The site on the arginine repressor poses a mixed chemical problem. An exposed strand edge offers backbone hydrogen bonds, with a largely hydrophobic sheet face on one side and a helix bearing polar and acidic groups on the other. A binder has to cover the greasy surface without leaving the polar groups beside it stranded. All structures and binding effects here are computed, and none comes from an experiment.

The target sequence is: MKNRRHEAILEIITEQPVATQELLITLLGERGIKTTQATLSRDIQQLSLVKQRDENGVYRYSLPAAAAAEKSLFEEAVISVDYAMNTIVLKCRAGMAQGTCAAIDSVEHQGIVGTIAGDDTIFILVRSEADAKKLSKKFRSELFPRR

The starting design, a 67-residue minibinder, is: RRRLRRLSFLASGRVGGRREPVRLVVTQDPDESFEEPARQMARELRAHGFSREDAQGIVDLAALQAQ

A model of the two together, with the target as the first chain:
């Protein structure tokens, strides 16, 4: 459900200018996805969407370039996402953990205390298990953007 | 038979509202505890402005990777 809604949001804002959450709710509903403004506000934060003027001066939601680059490298390098207590574990292809970690660091992710990357493993330290669960779900949506 | 090994980590976290990346390089003797490498890493993180608490949390995770 969450991955499908996030994918639809990204498709909609790419296909047409959307400047309000009300319009985004309506357009999601046309695709069979029922949501609330509270849920959508969290989605916007989780997807790192910003409202900015495009090349034609039109004010709209968009995915910033750093977030798009982080998502692309994540899909390429990360094999699995898991968590234990307050720690998120990312397993990466050999030799790719430090570069991938640098890409993750280039995007603001709420709640990260710190990260550490070796050769094929990234640990992300957060404050609580609830935070680890929430952030690991976000990373899984980036790794497996399925319907 | 075991050999000393060199471990390289990239650590990162917020210091004063900015991201602070720190490369940590330590030498591990698998017949010795990880206490001295861990103290070395913690000192380096503290020198870059990490709190004692945050530095220790990061170092504990590095120690897990070294196992």

At the start, the binder's first strand pairs with the target's strand edge, with backbone hydrogen bonds from Leu10 to target Ala117 and from Ser12 to target Thr115. Side chains from both binder strands reach target Gln98, Asp105 and Glu108. The binder's second helix lies across the sheet face, where Ile58, Leu61, Ala62 and Gln65 together cover target Ile116, Phe123 and their neighbours. Each mutant is made from, and compared with, the best design so far, called the working design.

Ser12→Tyr, in the binder's first strand, is predicted to improve binding. Serine donates a side-chain hydrogen bond to target Asp105, whereas tyrosine lays its ring against Cys101, Ala102 and Asp105 of the target helix. The backbone pairing with Thr115 survives. Covering more of the helix appears to outweigh the lost hydrogen bond, and this mutant becomes the working design.

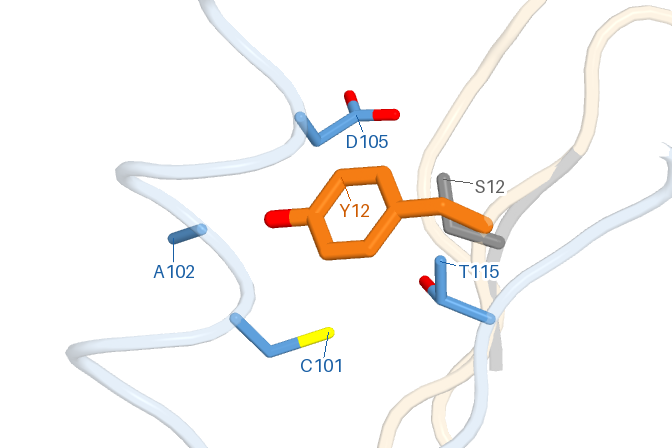
Ser12→Tyr beside target Cys101, Ala102, Asp105 and Thr115, with the old side chain in gray, the new one in orange and target residues in blue. Throughout, dashed lines are the polar contacts of just the one model drawn; the description keeps to bonds found in a majority of the models.

Tyr12→Phe is disfavored by the calculation. Phenylalanine touches the same helix residues and keeps the backbone bond to target Thr115, so the contacts do not explain the loss. The only chemical difference is the hydroxyl, which may suit the polar surroundings of Asp105 better than a bare ring does. Tyrosine stays for the next mutant.

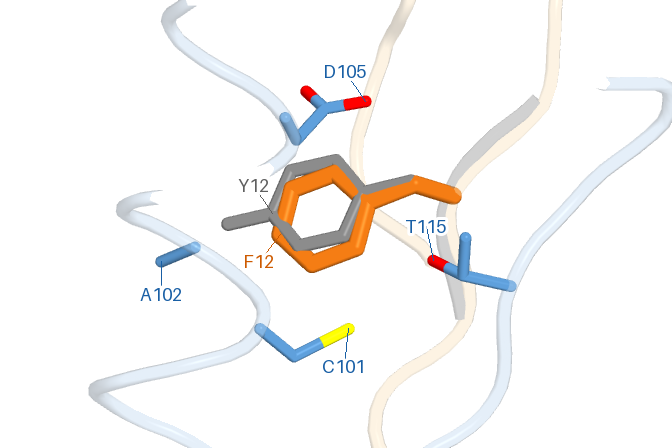
Tyr12→Phe with target Cys101, Ala102, Asp105 and Thr115.

Leu10→Arg, Tyr12→Ser and Arg23→Ile together are predicted to boost binding. Arg10 keeps leucine's contact with target Gln98 and its backbone bond to Ala117, but also reaches over Ala102 to form a salt bridge with Asp105. The restored Ser12 hydrogen-bonds to Asp105 and Thr115. In the second strand, Ile23 gives up arginine's hydrogen bond to Gln98 and only grazes it. Elsewhere, binder Arg19 picks up target Ile112, and binder Leu61 meets Ile116. Arg10 plausibly takes over some of the surface that tyrosine covered while adding a complementary charge, although no single mutation can be credited. All three are carried forward.

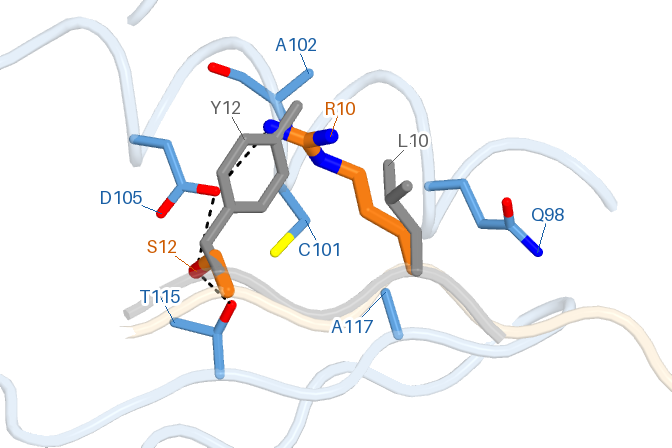
Leu10→Arg and Tyr12→Ser with target Gln98, Cys101, Ala102, Asp105, Thr115 and Ala117.

Arg10→Glu, Arg14→Phe and Ile58→His bring a large predicted loss. The calculation cannot place this mutant on the target with confidence, so only the old contacts offer clues. Arg10 and Arg14 made salt bridges to target Asp105 and Glu108; both cations are gone, and one is replaced by a like charge that could repel Asp105. Histidine also brings a polar ring to where Ile58 rested on target Gly114 and Ile116. Any of these could be responsible, and none is kept.

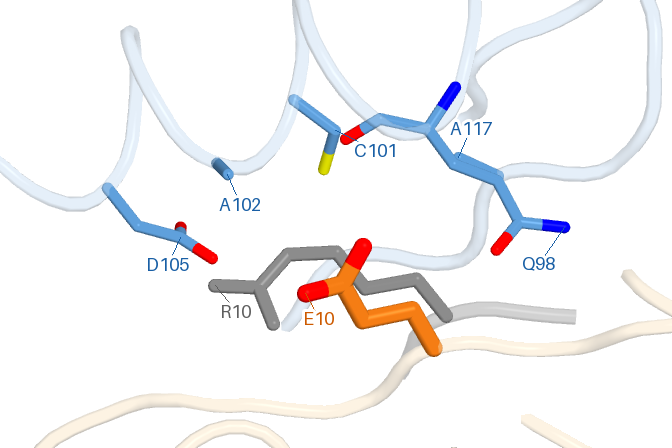
Arg10→Glu, laid onto the earlier design's pose, with target Gln98, Cys101, Ala102, Asp105 and Ala117.

With Gly13→Ala, His48→Arg and Ile58→Leu, the binder is predicted to bind more tightly. Leu58, in the second helix, adds target Thr115 to the Gly114 and Ile116 that isoleucine touched. Position 13 only brushes target Val113 and Gly114 before and after, and position 48, in the first helix, has no lasting contact in either form. Binder Ser8 gains a side-chain hydrogen bond to Gln98 and Ala11 settles against Ile116, while binder Arg19 and Asp54 lose salt bridges and Ser12 loses its side-chain bond to Thr115. Leucine may fit the strand better, and alanine may stiffen the binder's backbone, but their effects are not separated. This becomes the working design.

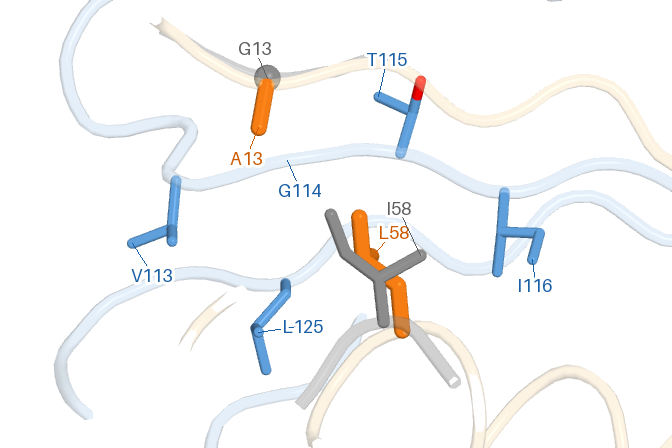
Ile58→Leu and Gly13→Ala with target Val113, Gly114, Thr115, Ile116 and Leu125.

Ser8→Ile, Ala11→Ile and Ile23→Glu are predicted to impair binding severely. Ile8 retains the backbone bond to target Gln98 but has no hydroxyl for the side-chain bond. Ile11 still touches Ile116, and Glu23 stays at the fringe of Gln98. Binder Leu58, however, loses Ile116 and meets Leu125, and Phe9 loses Gly118. One reading is that the bulkier residue at position 11 displaces the helix, though the other mutations may contribute. The mutant is set aside.

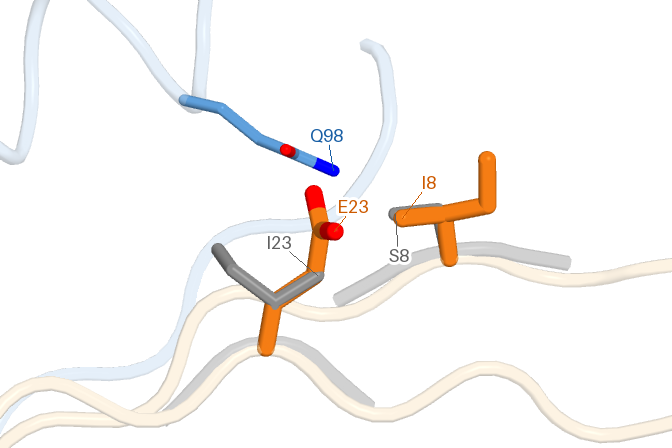
Ser8→Ile and Ile23→Glu with target Gln98.

Phe9→Asp alone is predicted to diminish binding sharply. The ring covered target Ile116 and Gly118, while aspartate reaches only Ile116 and holds a charge against that hydrophobic side chain. Neighbours along the binder strand suffer too: Ser8 loses its side-chain bond to Gln98, Arg10 its packing there, and Ala11 its contact with Ile116. A regained salt bridge from binder Asp54 to target Arg127 does not compensate. Phe9 seems to help seat this whole stretch, and it is retained.

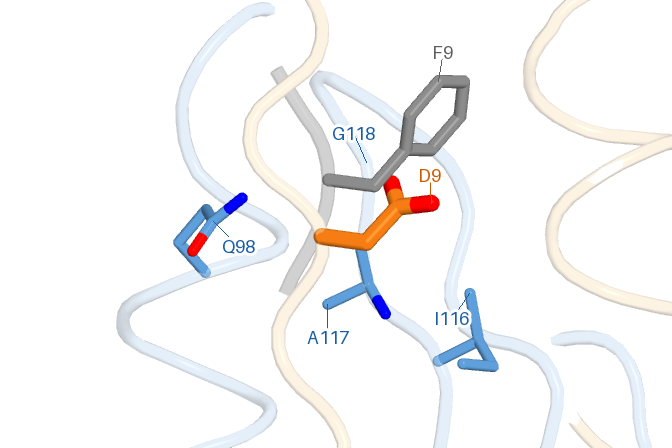
Phe9→Asp with target Gln98, Ile116, Ala117 and Gly118.

The combination of Ala11→Glu, Arg14→Glu and Leu64→Phe is strongly disfavored by the calculation. No reliable bound arrangement emerges. Judging from the working design, Glu11 would push a carboxylate into the space where alanine meets target Ile116, and Glu14 would turn a salt bridge with Glu108 into a repulsion. Phe64 would add bulk where leucine rests on target Phe123. The blame cannot be divided, and all three are dropped.

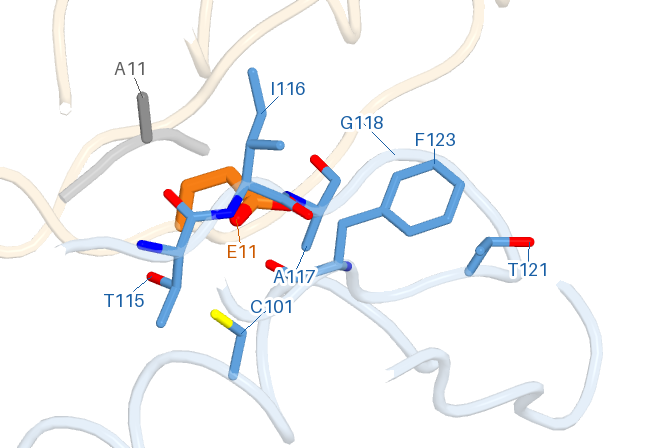
Ala11→Glu, laid onto the earlier design's pose, with target Cys101, Thr115, Ile116, Ala117, Gly118, Thr121 and Phe123.

Val25→Pro, Gly57→Ala and Leu64→Arg leave predicted binding about the same. Position 25, in the second strand, stays clear of the target, and Ala57 just skims target Leu125. Arg64 gives up most of leucine's contact with target Phe123, which suggests that this contact is peripheral, unless another change offsets its loss. The working design is unchanged.

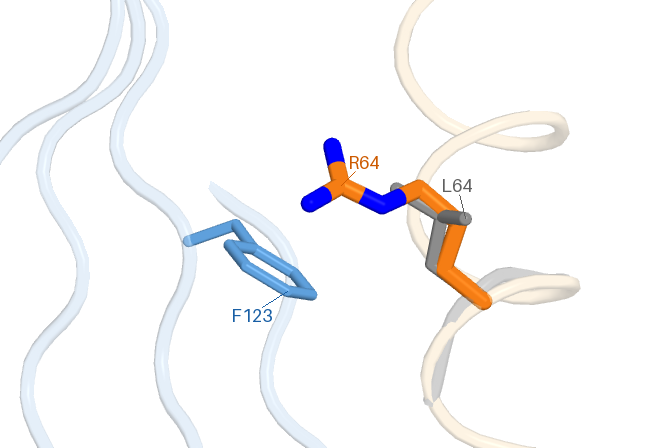
Leu64→Arg with target Phe123.

Gln40→Glu is neutral in the calculation. This first-helix position makes no persistent contact with the target as either amide or acid, so the added charge presumably faces solvent. It is not adopted.

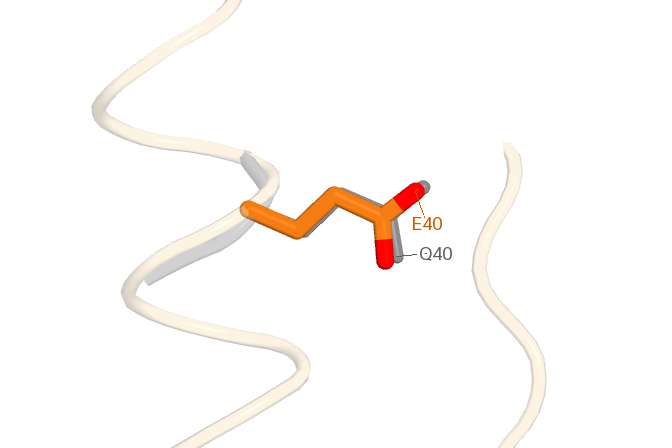
Gln40→Glu, with no target residue close enough to be drawn.

Pro21→Ser makes no appreciable difference to predicted binding. Neither residue engages the target from this second-strand position. Binder Ser12 regains its side-chain bond to Thr115, while Arg19 loses target Ile112 and Glu53 loses a salt bridge to target Arg127. Such contacts can apparently be traded at little net cost. Proline remains.

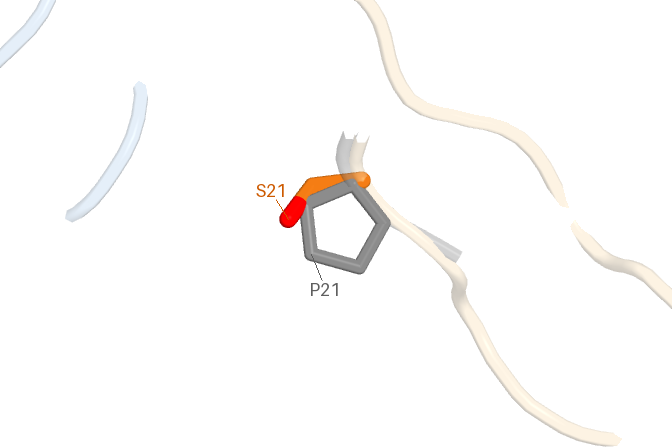
Pro21→Ser, with no target residue near enough to appear.

A mutant carrying Leu58→Ile, Leu61→Met and Gln65→Tyr is predicted to bind more weakly. Ile58 loses target Thr115, but the other two residues spread further. Met61 adds Thr115, Ile124 and Leu125 to leucine's contacts with Thr87, Ile116 and Phe123. Tyr65 extends glutamine's hydrogen bonding at the Gly118 backbone along the target loop to Thr121. Meanwhile, on the binder strand, Ser8 loses its side-chain bond to Gln98, Phe9 loses Gly118 and Ala11 loses Ile116. The larger helix residues may gain their contacts at the strand's expense, so a broader footprint need not mean a better fit. None is carried forward.

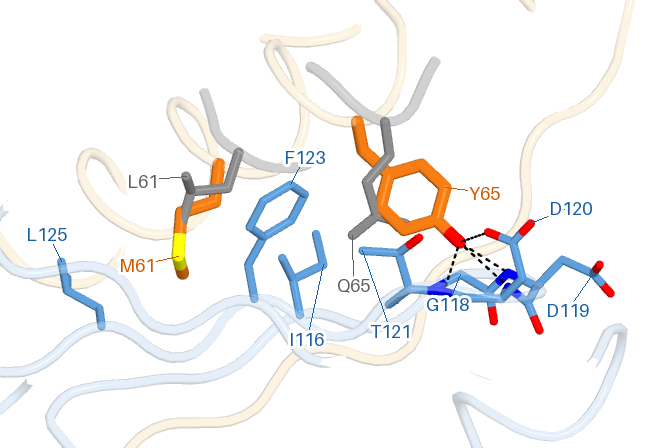
Gln65→Tyr and Leu61→Met with target Ile116, Gly118, Asp119, Asp120, Thr121, Phe123 and Leu125.

For Arg10→Met, Ala11→Phe and Gln65→His, the predicted loss is large. The mutant has no dependable docked structure. Methionine cannot replace arginine's salt bridge to target Asp105, phenylalanine probably crowds the space beside Ile116, and histidine may not reproduce glutamine's hydrogen bond to the Gly118 backbone. These remain untested individually, and the working design stands.

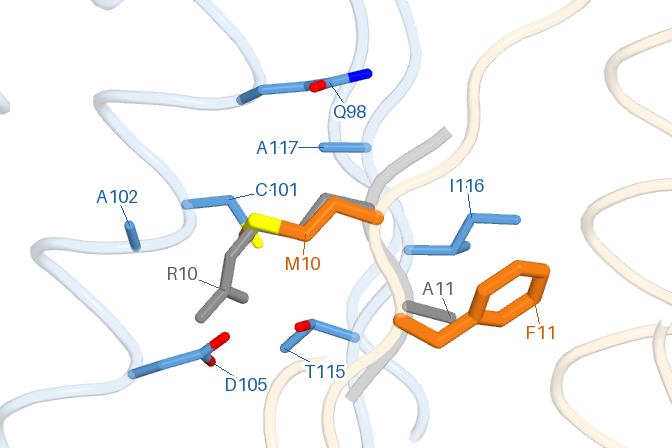
Arg10→Met and Ala11→Phe with target Gln98, Cys101, Ala102, Asp105, Thr115, Ile116 and Ala117.

Leu58→Phe is predicted to impair binding greatly. The ring touches the same target residues as leucine, Gly114, Thr115 and Ile116, while binder Arg19 loses Ile112 and Glu53 loses Arg127. Those two contacts also vanish with the neutral Pro21→Ser, so the contacts alone do not account for the result. A rigid aromatic ring may simply fit poorly between the binder helix and the target strand. Leucine is kept.

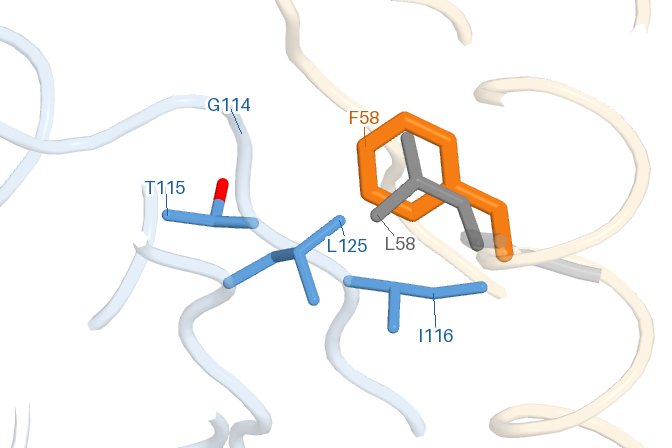
Leu58→Phe with target Gly114, Thr115, Ile116 and Leu125.

Ser12→Tyr, Leu61→Phe and Gln65→His are predicted to diminish binding drastically. The calculation finds no convincing placement on the target. Tyr12 was favored earlier, but beside Leu10; it might now compete with Arg10 for target Ala102 and Asp105. Phe61 could overfill leucine's place among target Thr87, Ile116 and Phe123, and His65 again removes the amide that bonds to Gly118. The cause is unresolved, and the mutant is discarded.

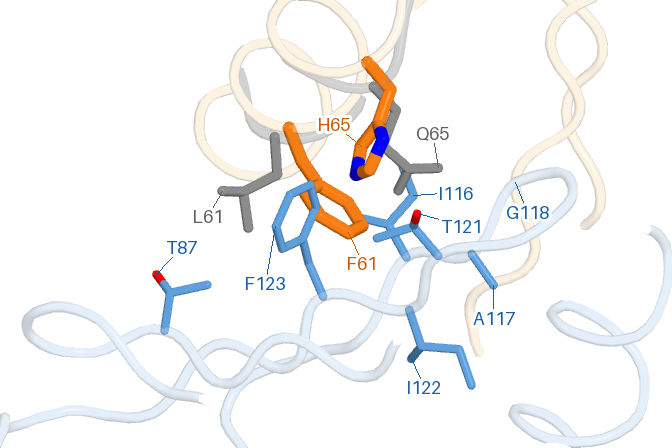
Leu61→Phe and Gln65→His, laid onto the earlier design's pose, with target Thr87, Ile116, Ala117, Gly118, Thr121, Ile122 and Phe123.

Ile23→Val has essentially no predicted effect on binding. Isoleucine was only marginally in touch with target Gln98, and the shorter valine lets that contact go, apparently without cost. The working design keeps isoleucine.

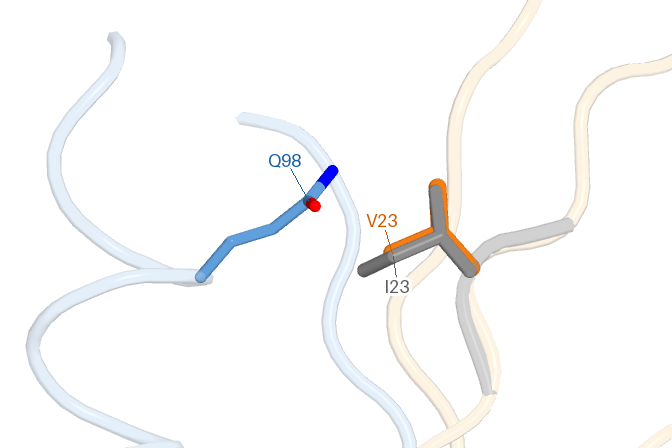
Ile23→Val with target Gln98.

The best design overall carries Leu10→Arg, Gly13→Ala, Arg23→Ile, His48→Arg and Ile58→Leu, with position 12 back at its original serine. It is predicted to bind far better than the starting design, and its modelled interface is a confident one.

Its sequence is: RRRLRRLSFRASARVGGRREPVILVVTQDPDESFEEPARQMARELRARGFSREDAQGLVDLAALQAQ

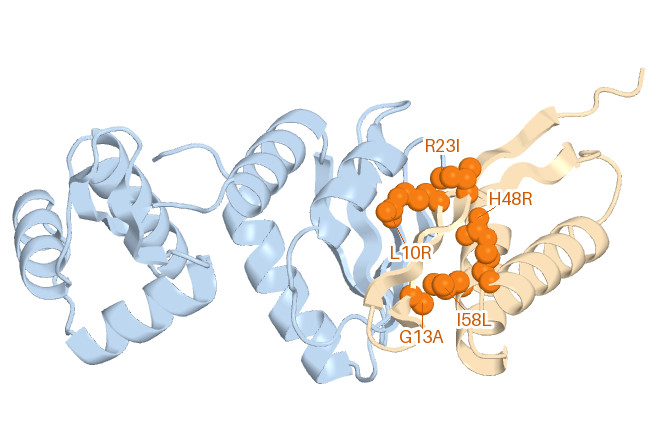
The whole final complex, with the target in pale blue, the binder in pale orange and side chains that differ from the start as orange spheres.

For this target, the predictions favor a binder strand paired with Thr115 and Ala117 through the backbone of positions 12 and 10, with different chemistry on its two faces. Toward the target helix, they favor arginines at 10 and 14, opposite Asp105 and Glu108, and serines at 8 and 12, bonding to Gln98 and Asp105. Tyrosine at 12 is an alternative supported only alongside Leu10, where it outperforms phenylalanine. Toward target Ile116, they favor a hydrophobic ring at 9 and a small residue at 11. On the binder helix, the preferred set is leucine at 58 and 61 over the sheet face, with glutamine at 65 bonding to the Gly118 backbone.

The clearest things to avoid, each shown by a single mutation, are aspartate at 9 and phenylalanine at 58. Removing or reversing the positive charges at 10 and 14, enlarging position 11, and placing bulkier residues at 61 and 65 also accompany predicted losses, though only in combination with other changes. Positions 21, 23 and 40 tolerate the single substitutions tried, and 25, 57 and 64 tolerate theirs as a group, so these look like the places with room to vary.